Target, a DoxX-like family protein from Mycobacteriales: MATLIDARAAAASRRRIIGYWVTTVLLAAEMLLGGTWGILRIPYARDMMQHLGYPDYFPVLLGVWYTLGGIALLAPGFPRLKEWAYAGATFVYTGAIVSHLAVDDHVRMVVAPLFFLALTCTSWALRPPSRRLAAAR

Starting nanobody, numbered sequentially along the chain: QVQLVESGGGLVQAGGSLRLSCAASGSIDDDYHMGWYRQAPGKQRELVAAITPKGRTKYADSVKGRFTISRDNAKNTVYLQMNSLKPGDTAVYYCNLINYPPPFGPFYWGQGTQVTVSS

The predicted pose of the binder on its target:
């Protein structure tokens, strides 16, 4: 017979798994779509990168890394590679925030990168054991 | 929602000067960027000059020292003073405004004004 404590533990574990996958799918979708748009140099991506002061090759360069990162986050296994992908995403979104502030953009331009930074941190924190590095030996 | 009207283009001899104007109207935030891009035939549109809400400016390397961007916030107007014009400056010049971001992007564009520099 399950106790009330057992039922609460099961519900908490389910919320963690749901939270992990919701945040990870949203983050990976943004990385894969944004990466593709950067590689293709769609007008918005090109114009935004020029506005932020980055050279013409940068949307493609960033787009390739973005796409690889999104794939790494979704792939089964590879916990060390996932750590690198999360670090890269963190640098991209914090870099986006700094870039917008550096060109005197309105502070509301940092809302999207802050949101995806929060997704990055949440996805990383909620990883199931199969997707984490082993605890310190 | 935001409308941009460019003026001041035309034909000029090499070494001459032109002053482009771009007046913005409509629903414009207090903190907007304005700038000038240009597109020569067969080439992609490139940034020429931009000015931030705080008045900081940036220029393409090919126009530094020759072009000056300025703004009149009371009239929501940006100016591009183009001096020492070269035939390579021949292009359609587009005014750009960056406003409060909608879901896809905050970029507004004018219709363009032709600048032709003859040798």
């Amino acid at each position: 017979m399950a106790t009330l404590i057992d039922a609460r533990a099961a519900a908490a574990s389910r919320r963690r798994i749901i939270g992990y996958w919701v945040t990870t799918v949203l983050l990976a979708a943004e990385m894969l779509l944004g990466g593709t748009w950067g590689i293709l140099r769609i007008p918005y991506a090109r114009d935004m990168m020029q506005h932020l002061g980055y050279p013409d090759y940068f949307p493609v360069l960033l787009g390739v890394w973005y796409t690889l990162g999104g794939i790494a986050l979704l792939a089964p296994g590879f916990p060390r590679l996932k750590e690198w992908a999360y670090a890269g995403a963190t640098f991209v979104y914090t870099g986006a925030i700094v870039s917008h502030l550096a060109v005197d953009d309105h502070v509301r331009m940092v809302v999207a990168p802050l949101f995806f930074l929060a997704l990055t941190c949440t996805s990383w924190a909620l990883r199931p054991p199969s997707r984490r590095l082993a605890a310190a030996r | 929602q935001v409308q941009l009207v460019e003026s001041g283009g035309g034909l000029v001899q090499a070494g001459g000067s032109l002053r482009l104007s771009c007046a913005a109207s409509g629903s414009i935030d207090d903190d907007y960027h304005m700038g000038w891009y240009r597109q020569a035939p067969g080439k992609q549109r490139e940034l020429v000059a931009a000015i931030t809400p705080k008045g900081r400016t940036k220029y393409a390397d090919s126009v530094k020292g020759r072009f000056t961007i300025s703004r009149d916030n009371a009239k929501n107007t940006v100016y591009l003073q183009m001096n020492s014009l070269k035939p390579g400056d021949t292009a359609v010049y587009y005014c750009n405004l960056i406003n409060y971001p909608p879901p896809f992007g905050p970029f507004y564009w004018g219709q363009g004004t032709q600048v032709t520099v003859s040798s």

The site is largely helical, covering target Y44, R46 to M48, Q50 to L52, L101 to V103, R108 and M109, with loops adding R41, G53, D56 and D104 to H106. Nothing here is measured in a lab: the structures and the verdict on each edit are computer predictions. Each trial builds on the best design so far, called the parent sequence.

## Trial 1: positions 29 and 107

The edits are D to I at position 29 (CDR1) and F to K at position 107 (CDR3). D29 forms a salt bridge with target R108, and F107 rests against target Y44, D47 and M48. The prediction is a large loss, with no reliable binding mode. Burying a charge in place of the ring is a plausible cause, though the salt bridge goes too.

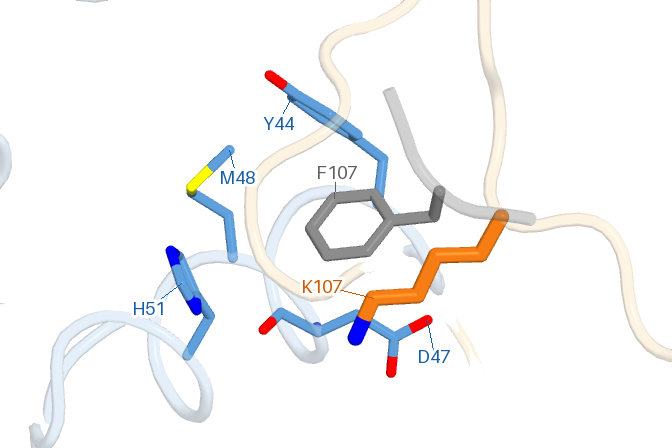
F to K at position 107, laid onto the parent pose near target Y44, D47, M48 and H51, with the old side chain gray, the new orange and the target blue. Only one of the repeated predictions is pictured each time, with dashes for its possible hydrogen bonds; the description keeps to bonds found in a majority of the models.

## Trial 2: positions 54 and 105

Next come K to R at position 54 (CDR2) and G to A at position 105 (CDR3). K54 pairs with target D104, while G105 only grazes target Y44. This is predicted to be beneficial, and both edits enter the parent sequence. R54 keeps the salt bridge, and A105 meets target M109, perhaps filling a small hydrophobic gap. Framework Y37 and R45 pick up target Q50 and the D29 salt bridge disappears, so the credit is hard to assign.

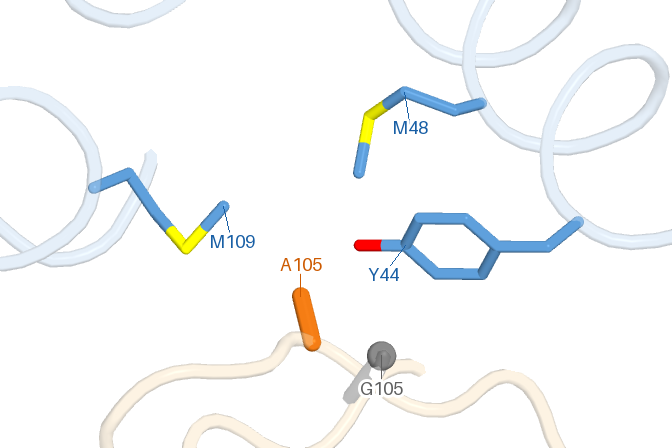
G to A at position 105, with target Y44, M48 and M109.

## Trial 3: positions 53 and 107

This trial combines P to G at position 53 (CDR2) with F to Y at position 107. P53 brushes target D104, and F107 now contacts target H51 as well as Y44, D47 and M48. The pair is predicted to be strongly deleterious, leaving no dependable pose. The added hydroxyl may not fit, or glycine may loosen CDR2.

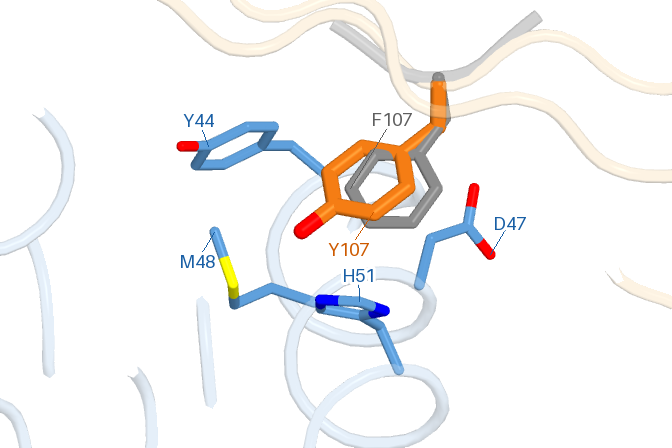
F to Y at position 107, with target Y44, D47, M48 and H51.

## Trial 4: positions 105 and 107

Here we have A to V at position 105, which touches target M109, and F to L at position 107, against the same four target residues. A large loss is predicted, and the complex cannot be placed with confidence. Leucine is hydrophobic but lacks the ring's flat face, and valine may crowd its spot.

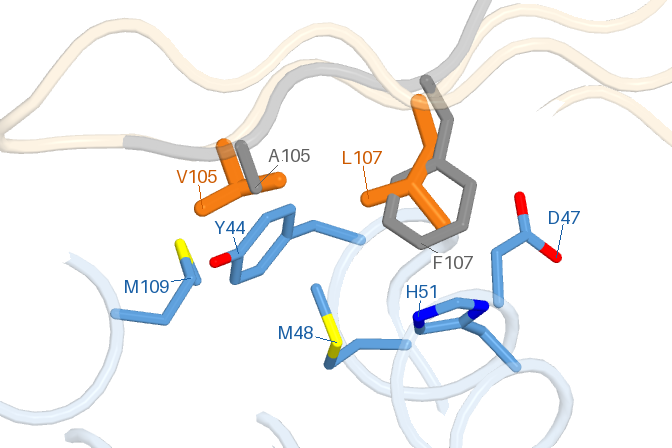
A to V at position 105 and F to L at position 107, with target Y44, D47, M48, H51 and M109.

## Trial 5: positions 98 and 100

In CDR3, the edits are I to L at position 98 and Y to L at position 100. I98 contacts target H51. Y100 lies against target D105, H106 and M109, hydrogen bonds to D105 and has a backbone hydrogen bond with R108. The result is a predicted loss. L98 still reaches H51, but L100 gives up H106 and the bond to D105, suggesting that it covers this surface less well than a ring.

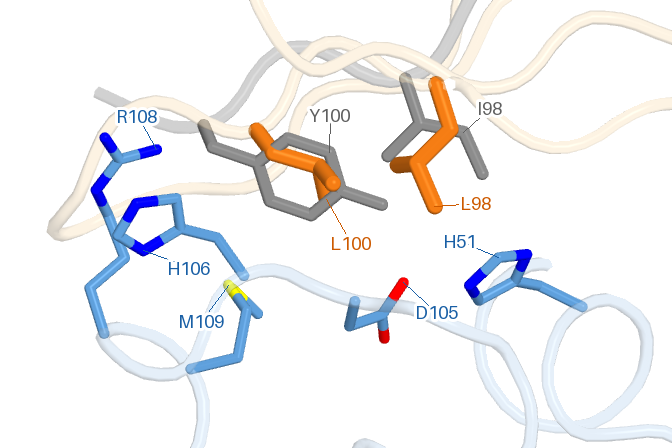
I to L at position 98 and Y to L at position 100, with target H51, D105, H106, R108 and M109.

## Trial 6: positions 52 and 98

T to K at position 52 (CDR2) comes with I to T at position 98. The old residues sit against target D104 and H51, respectively. This is predicted to be severely deleterious, and no trustworthy pose emerges. Lysine may be too long here despite its complementary charge, and threonine offers H51 less nonpolar surface.

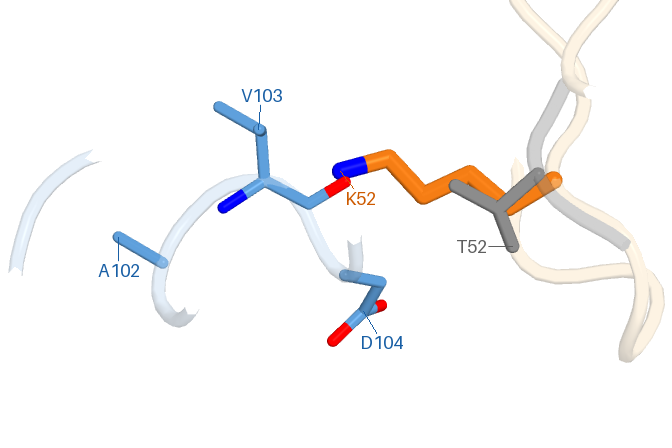
T to K at position 52, with target A102, V103 and D104.

## Trial 7: positions 100 and 104

The edits are Y to V at position 100, which spans target D105, H106 and M109, and F to V at position 104 (CDR3), which has no lasting contact. They are predicted to be deleterious. V100 keeps H106 and M109 but loses D105, and V104 stays uninvolved. Valine is probably too short to bridge the patch.

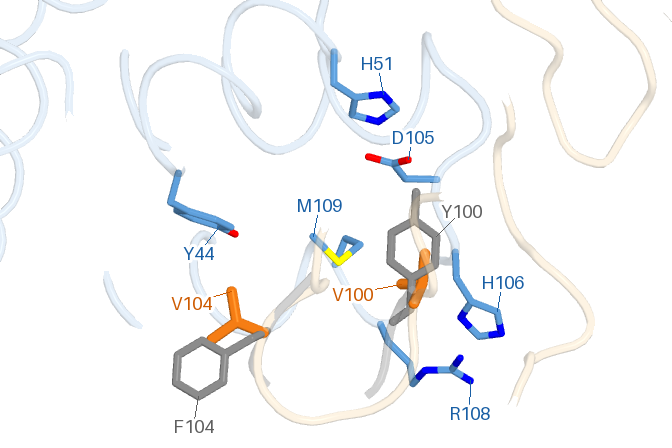
Y to V at position 100 and F to V at position 104, with target Y44, H51, D105, H106, R108 and M109.

## Trial 8: positions 104 and 105

This trial pairs F to Y at position 104, still without a steady partner, and A to L at position 105, beside target M109. A loss is predicted. Y104 reaches target Y44, and L105 touches target M48 as well as M109. The added contacts do not explain the loss, though a bulky residue at 105 could strain the loop.

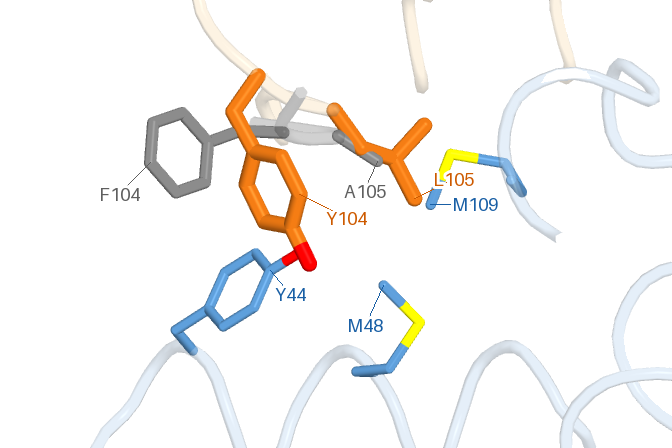
F to Y at position 104 and A to L at position 105, with target Y44, M48 and M109.

## Trial 9: positions 100 and 103

Now it is Y to F at position 100, removing the hydroxyl beside target D105, and P to F at position 103 (CDR3), which has no regular contact. The pair gives a predicted gain and joins the parent sequence. F100 keeps target D105, H106, M109 and the backbone bond with R108, while binder H33 regains a hydrogen bond to D105. The ring appears to matter more than the hydroxyl. F103 finds no steady partner but might reshape the loop.

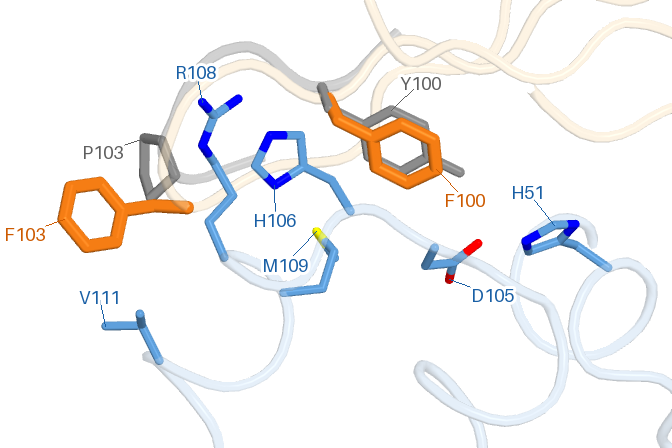
Y to F at position 100 and P to F at position 103, with target H51, D105, H106, R108, M109 and V111.

## Trial 10: positions 103 and 107

The edits are F to L at position 103, with no stable contact, and F to E at position 107, against target Y44, D47, M48 and H51. The predicted loss is large, with no credible pose. Glutamate removes the ring and would put a negative charge beside target D47, making it the likelier cause.

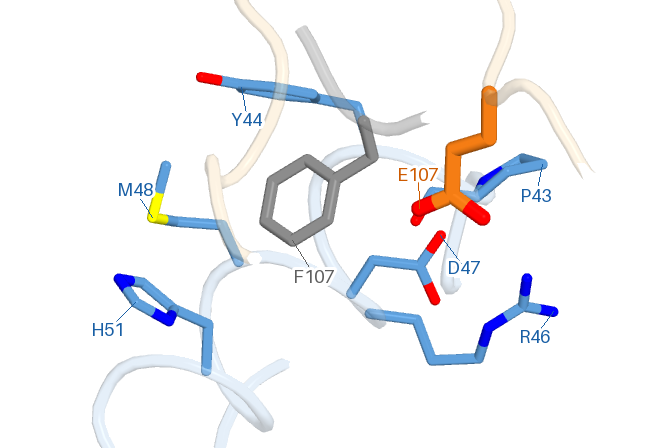
F to E at position 107, laid onto the parent pose near target Y44, D47, M48 and H51.

## Trial 11: positions 52 and 58

In CDR2, T to S at position 52 accompanies K to R at position 58. T52 leans on target D104, and K58 hardly reaches target H51. These edits are predicted to be beneficial and are carried forward. S52 adds a hydrogen bond to D104. R58 bonds to both the backbone and side chain of H51 and contacts target V103, which suits arginine's multiple donors. Either edit could account for the gain.

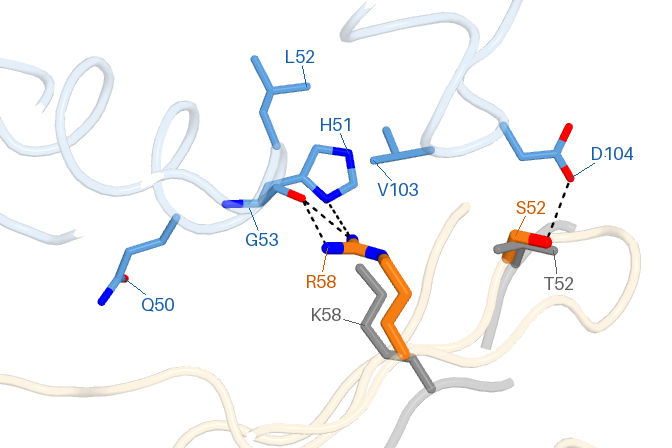
T to S at position 52 and K to R at position 58, with target Q50, H51, V103 and D104.

## Trial 12: positions 33 and 101

H to T at position 33 (CDR1) is joined by P to G at position 101 (CDR3). H33 contacts target H51 and hydrogen bonds to D105 and the D104 backbone, whereas P101 skims target R108. The effect is predicted to be neutral, so the parent sequence stands. Both new residues make only glancing contacts. A new hydrogen bond from binder D31 to target H106, and F100 settling against R108, may compensate.

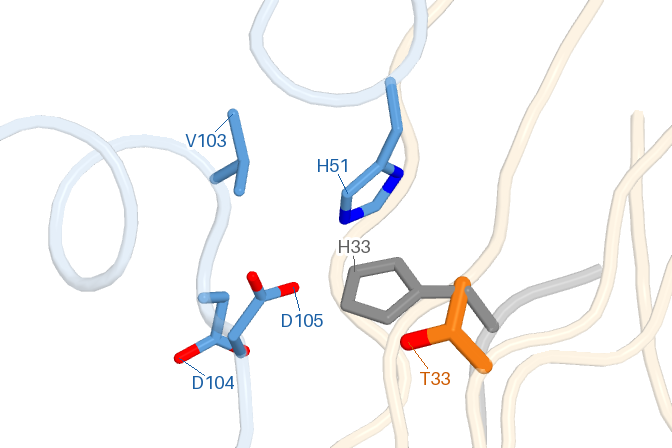
H to T at position 33, with target H51, V103, D104 and D105.

## Trial 13: positions 52 and 100

Here the edits are S to L at position 52, which bonds to target D104, and F to M at position 100, on target D105, H106 and M109. A large predicted loss follows. L52 touches target V103 and D104 but loses the hydrogen bond, binder R58 leaves V103, and M100 misses H106. Crowding at 52 and the missing ring may both contribute.

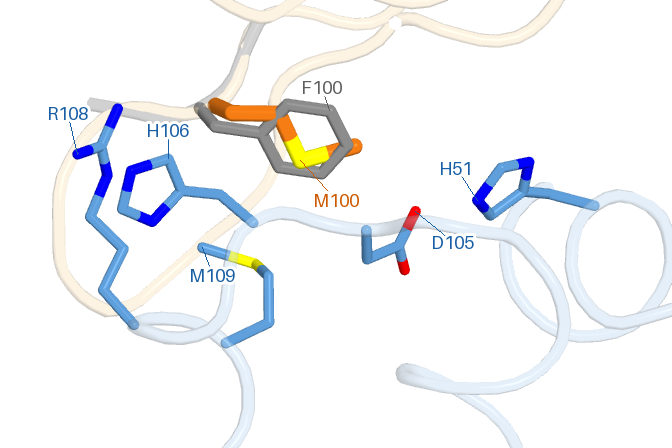
F to M at position 100, with target H51, D105, H106, R108 and M109.

## Trial 14: positions 102 and 104

P to L at position 102 (CDR3) is tried with F to Y at position 104. P102 grazes target R108, and F104 grazes target Y44 and M109. The pair is predicted to be neutral and is not kept. L102 gains a backbone hydrogen bond with R108 and Y104 contacts Y44, without evident benefit. Since Y104 seems tolerated, L105 becomes the likelier problem in trial 8.

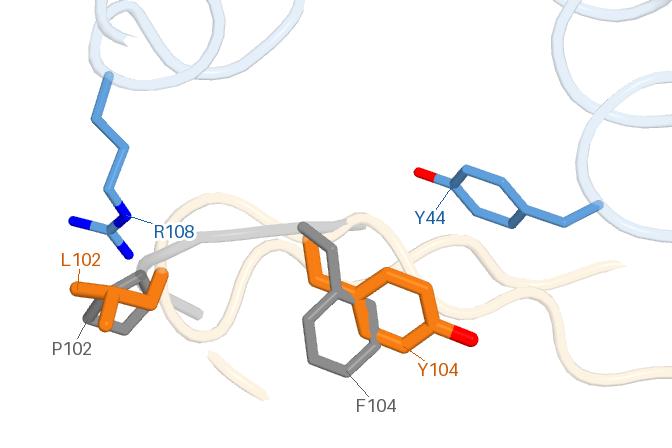
P to L at position 102 and F to Y at position 104, with target Y44 and R108.

## Trial 15: positions 100 and 104

The edits are F to D at position 100, covering target D105, H106 and M109, and F to M at position 104, just brushing target Y44 and M109. This is predicted to be deleterious. D100 forms a salt bridge with target R108 and keeps H106 but leaves D105 and M109, while M104 meets Y44. The charge pair apparently cannot replace the ring's packing.

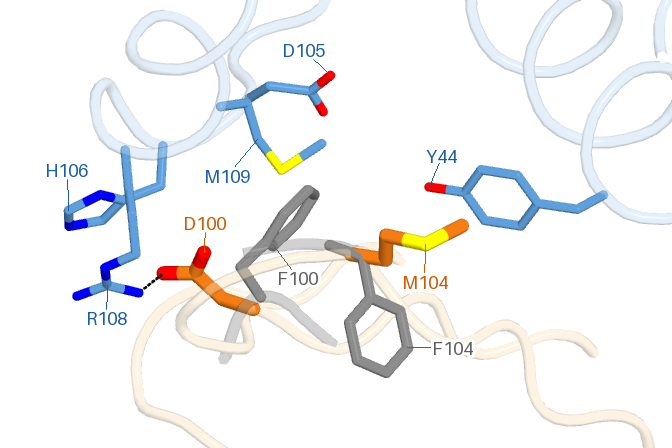
F to D at position 100 and F to M at position 104, with target Y44, D105, H106, R108 and M109.

## Trial 16: positions 31 and 100

D to N at position 31 (CDR1), beside target H106, is combined with F to L at position 100, on target D105, H106 and M109. The prediction is a large loss. N31 keeps H106, while L100 loses D105. This fits the other nonaromatic residues at 100, though removing the charge at 31 may add to the cost.

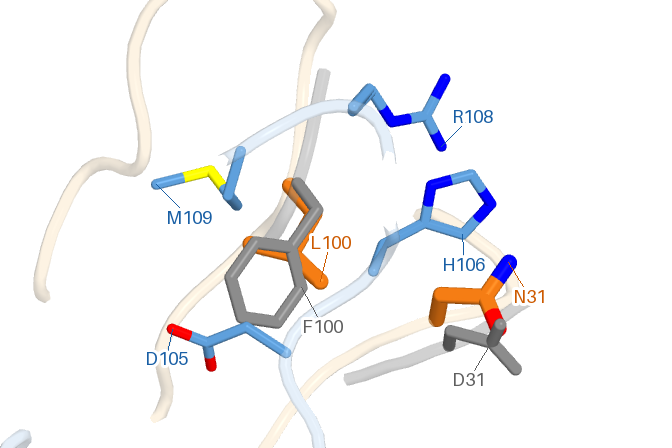
D to N at position 31 and F to L at position 100, with target D105, H106, R108 and M109.

## What this target wants from a binder

The best design comes from trial 11: QVQLVESGGGLVQAGGSLRLSCAASGSIDDDYHMGWYRQAPGKQRELVAAISPRGRTRYADSVKGRFTISRDNAKNTVYLQMNSLKPGDTAVYYCNLINFPPFFAPFYWGQGTQVTVSS

It carries S52, R54, R58, F100, F103 and A105. It is predicted to be far better than the start, with moderate confidence in its interface.

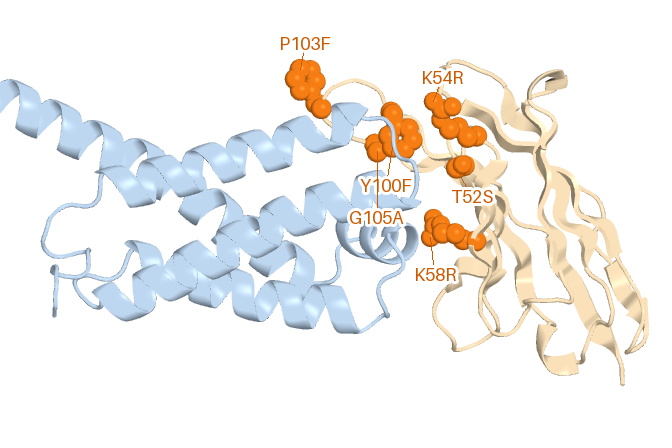
The final complex, with the target pale blue, the binder pale orange and the changed side chains as orange spheres.

Every trial changes two residues, so individual preferences are inferences. The predictions favor two CDR3 rings: F107 against target Y44, D47, M48 and H51, and an aromatic at 100, preferably F, across target D105, H106 and M109. Beside them, they favor isoleucine at 98 against target H51 and a small alanine at 105 against target M109.

In CDR2, they favor a small hydrogen bond donor at 52 and arginine at 54, both by target D104, plus arginine at 58 to reach target H51 and V103. Positions 33 and 101 to 104 look more forgiving. The changes to avoid, on these predictions, are replacing F107, removing the ring at 100 and adding bulk at 52 or 105, even when the edit brings new contacts.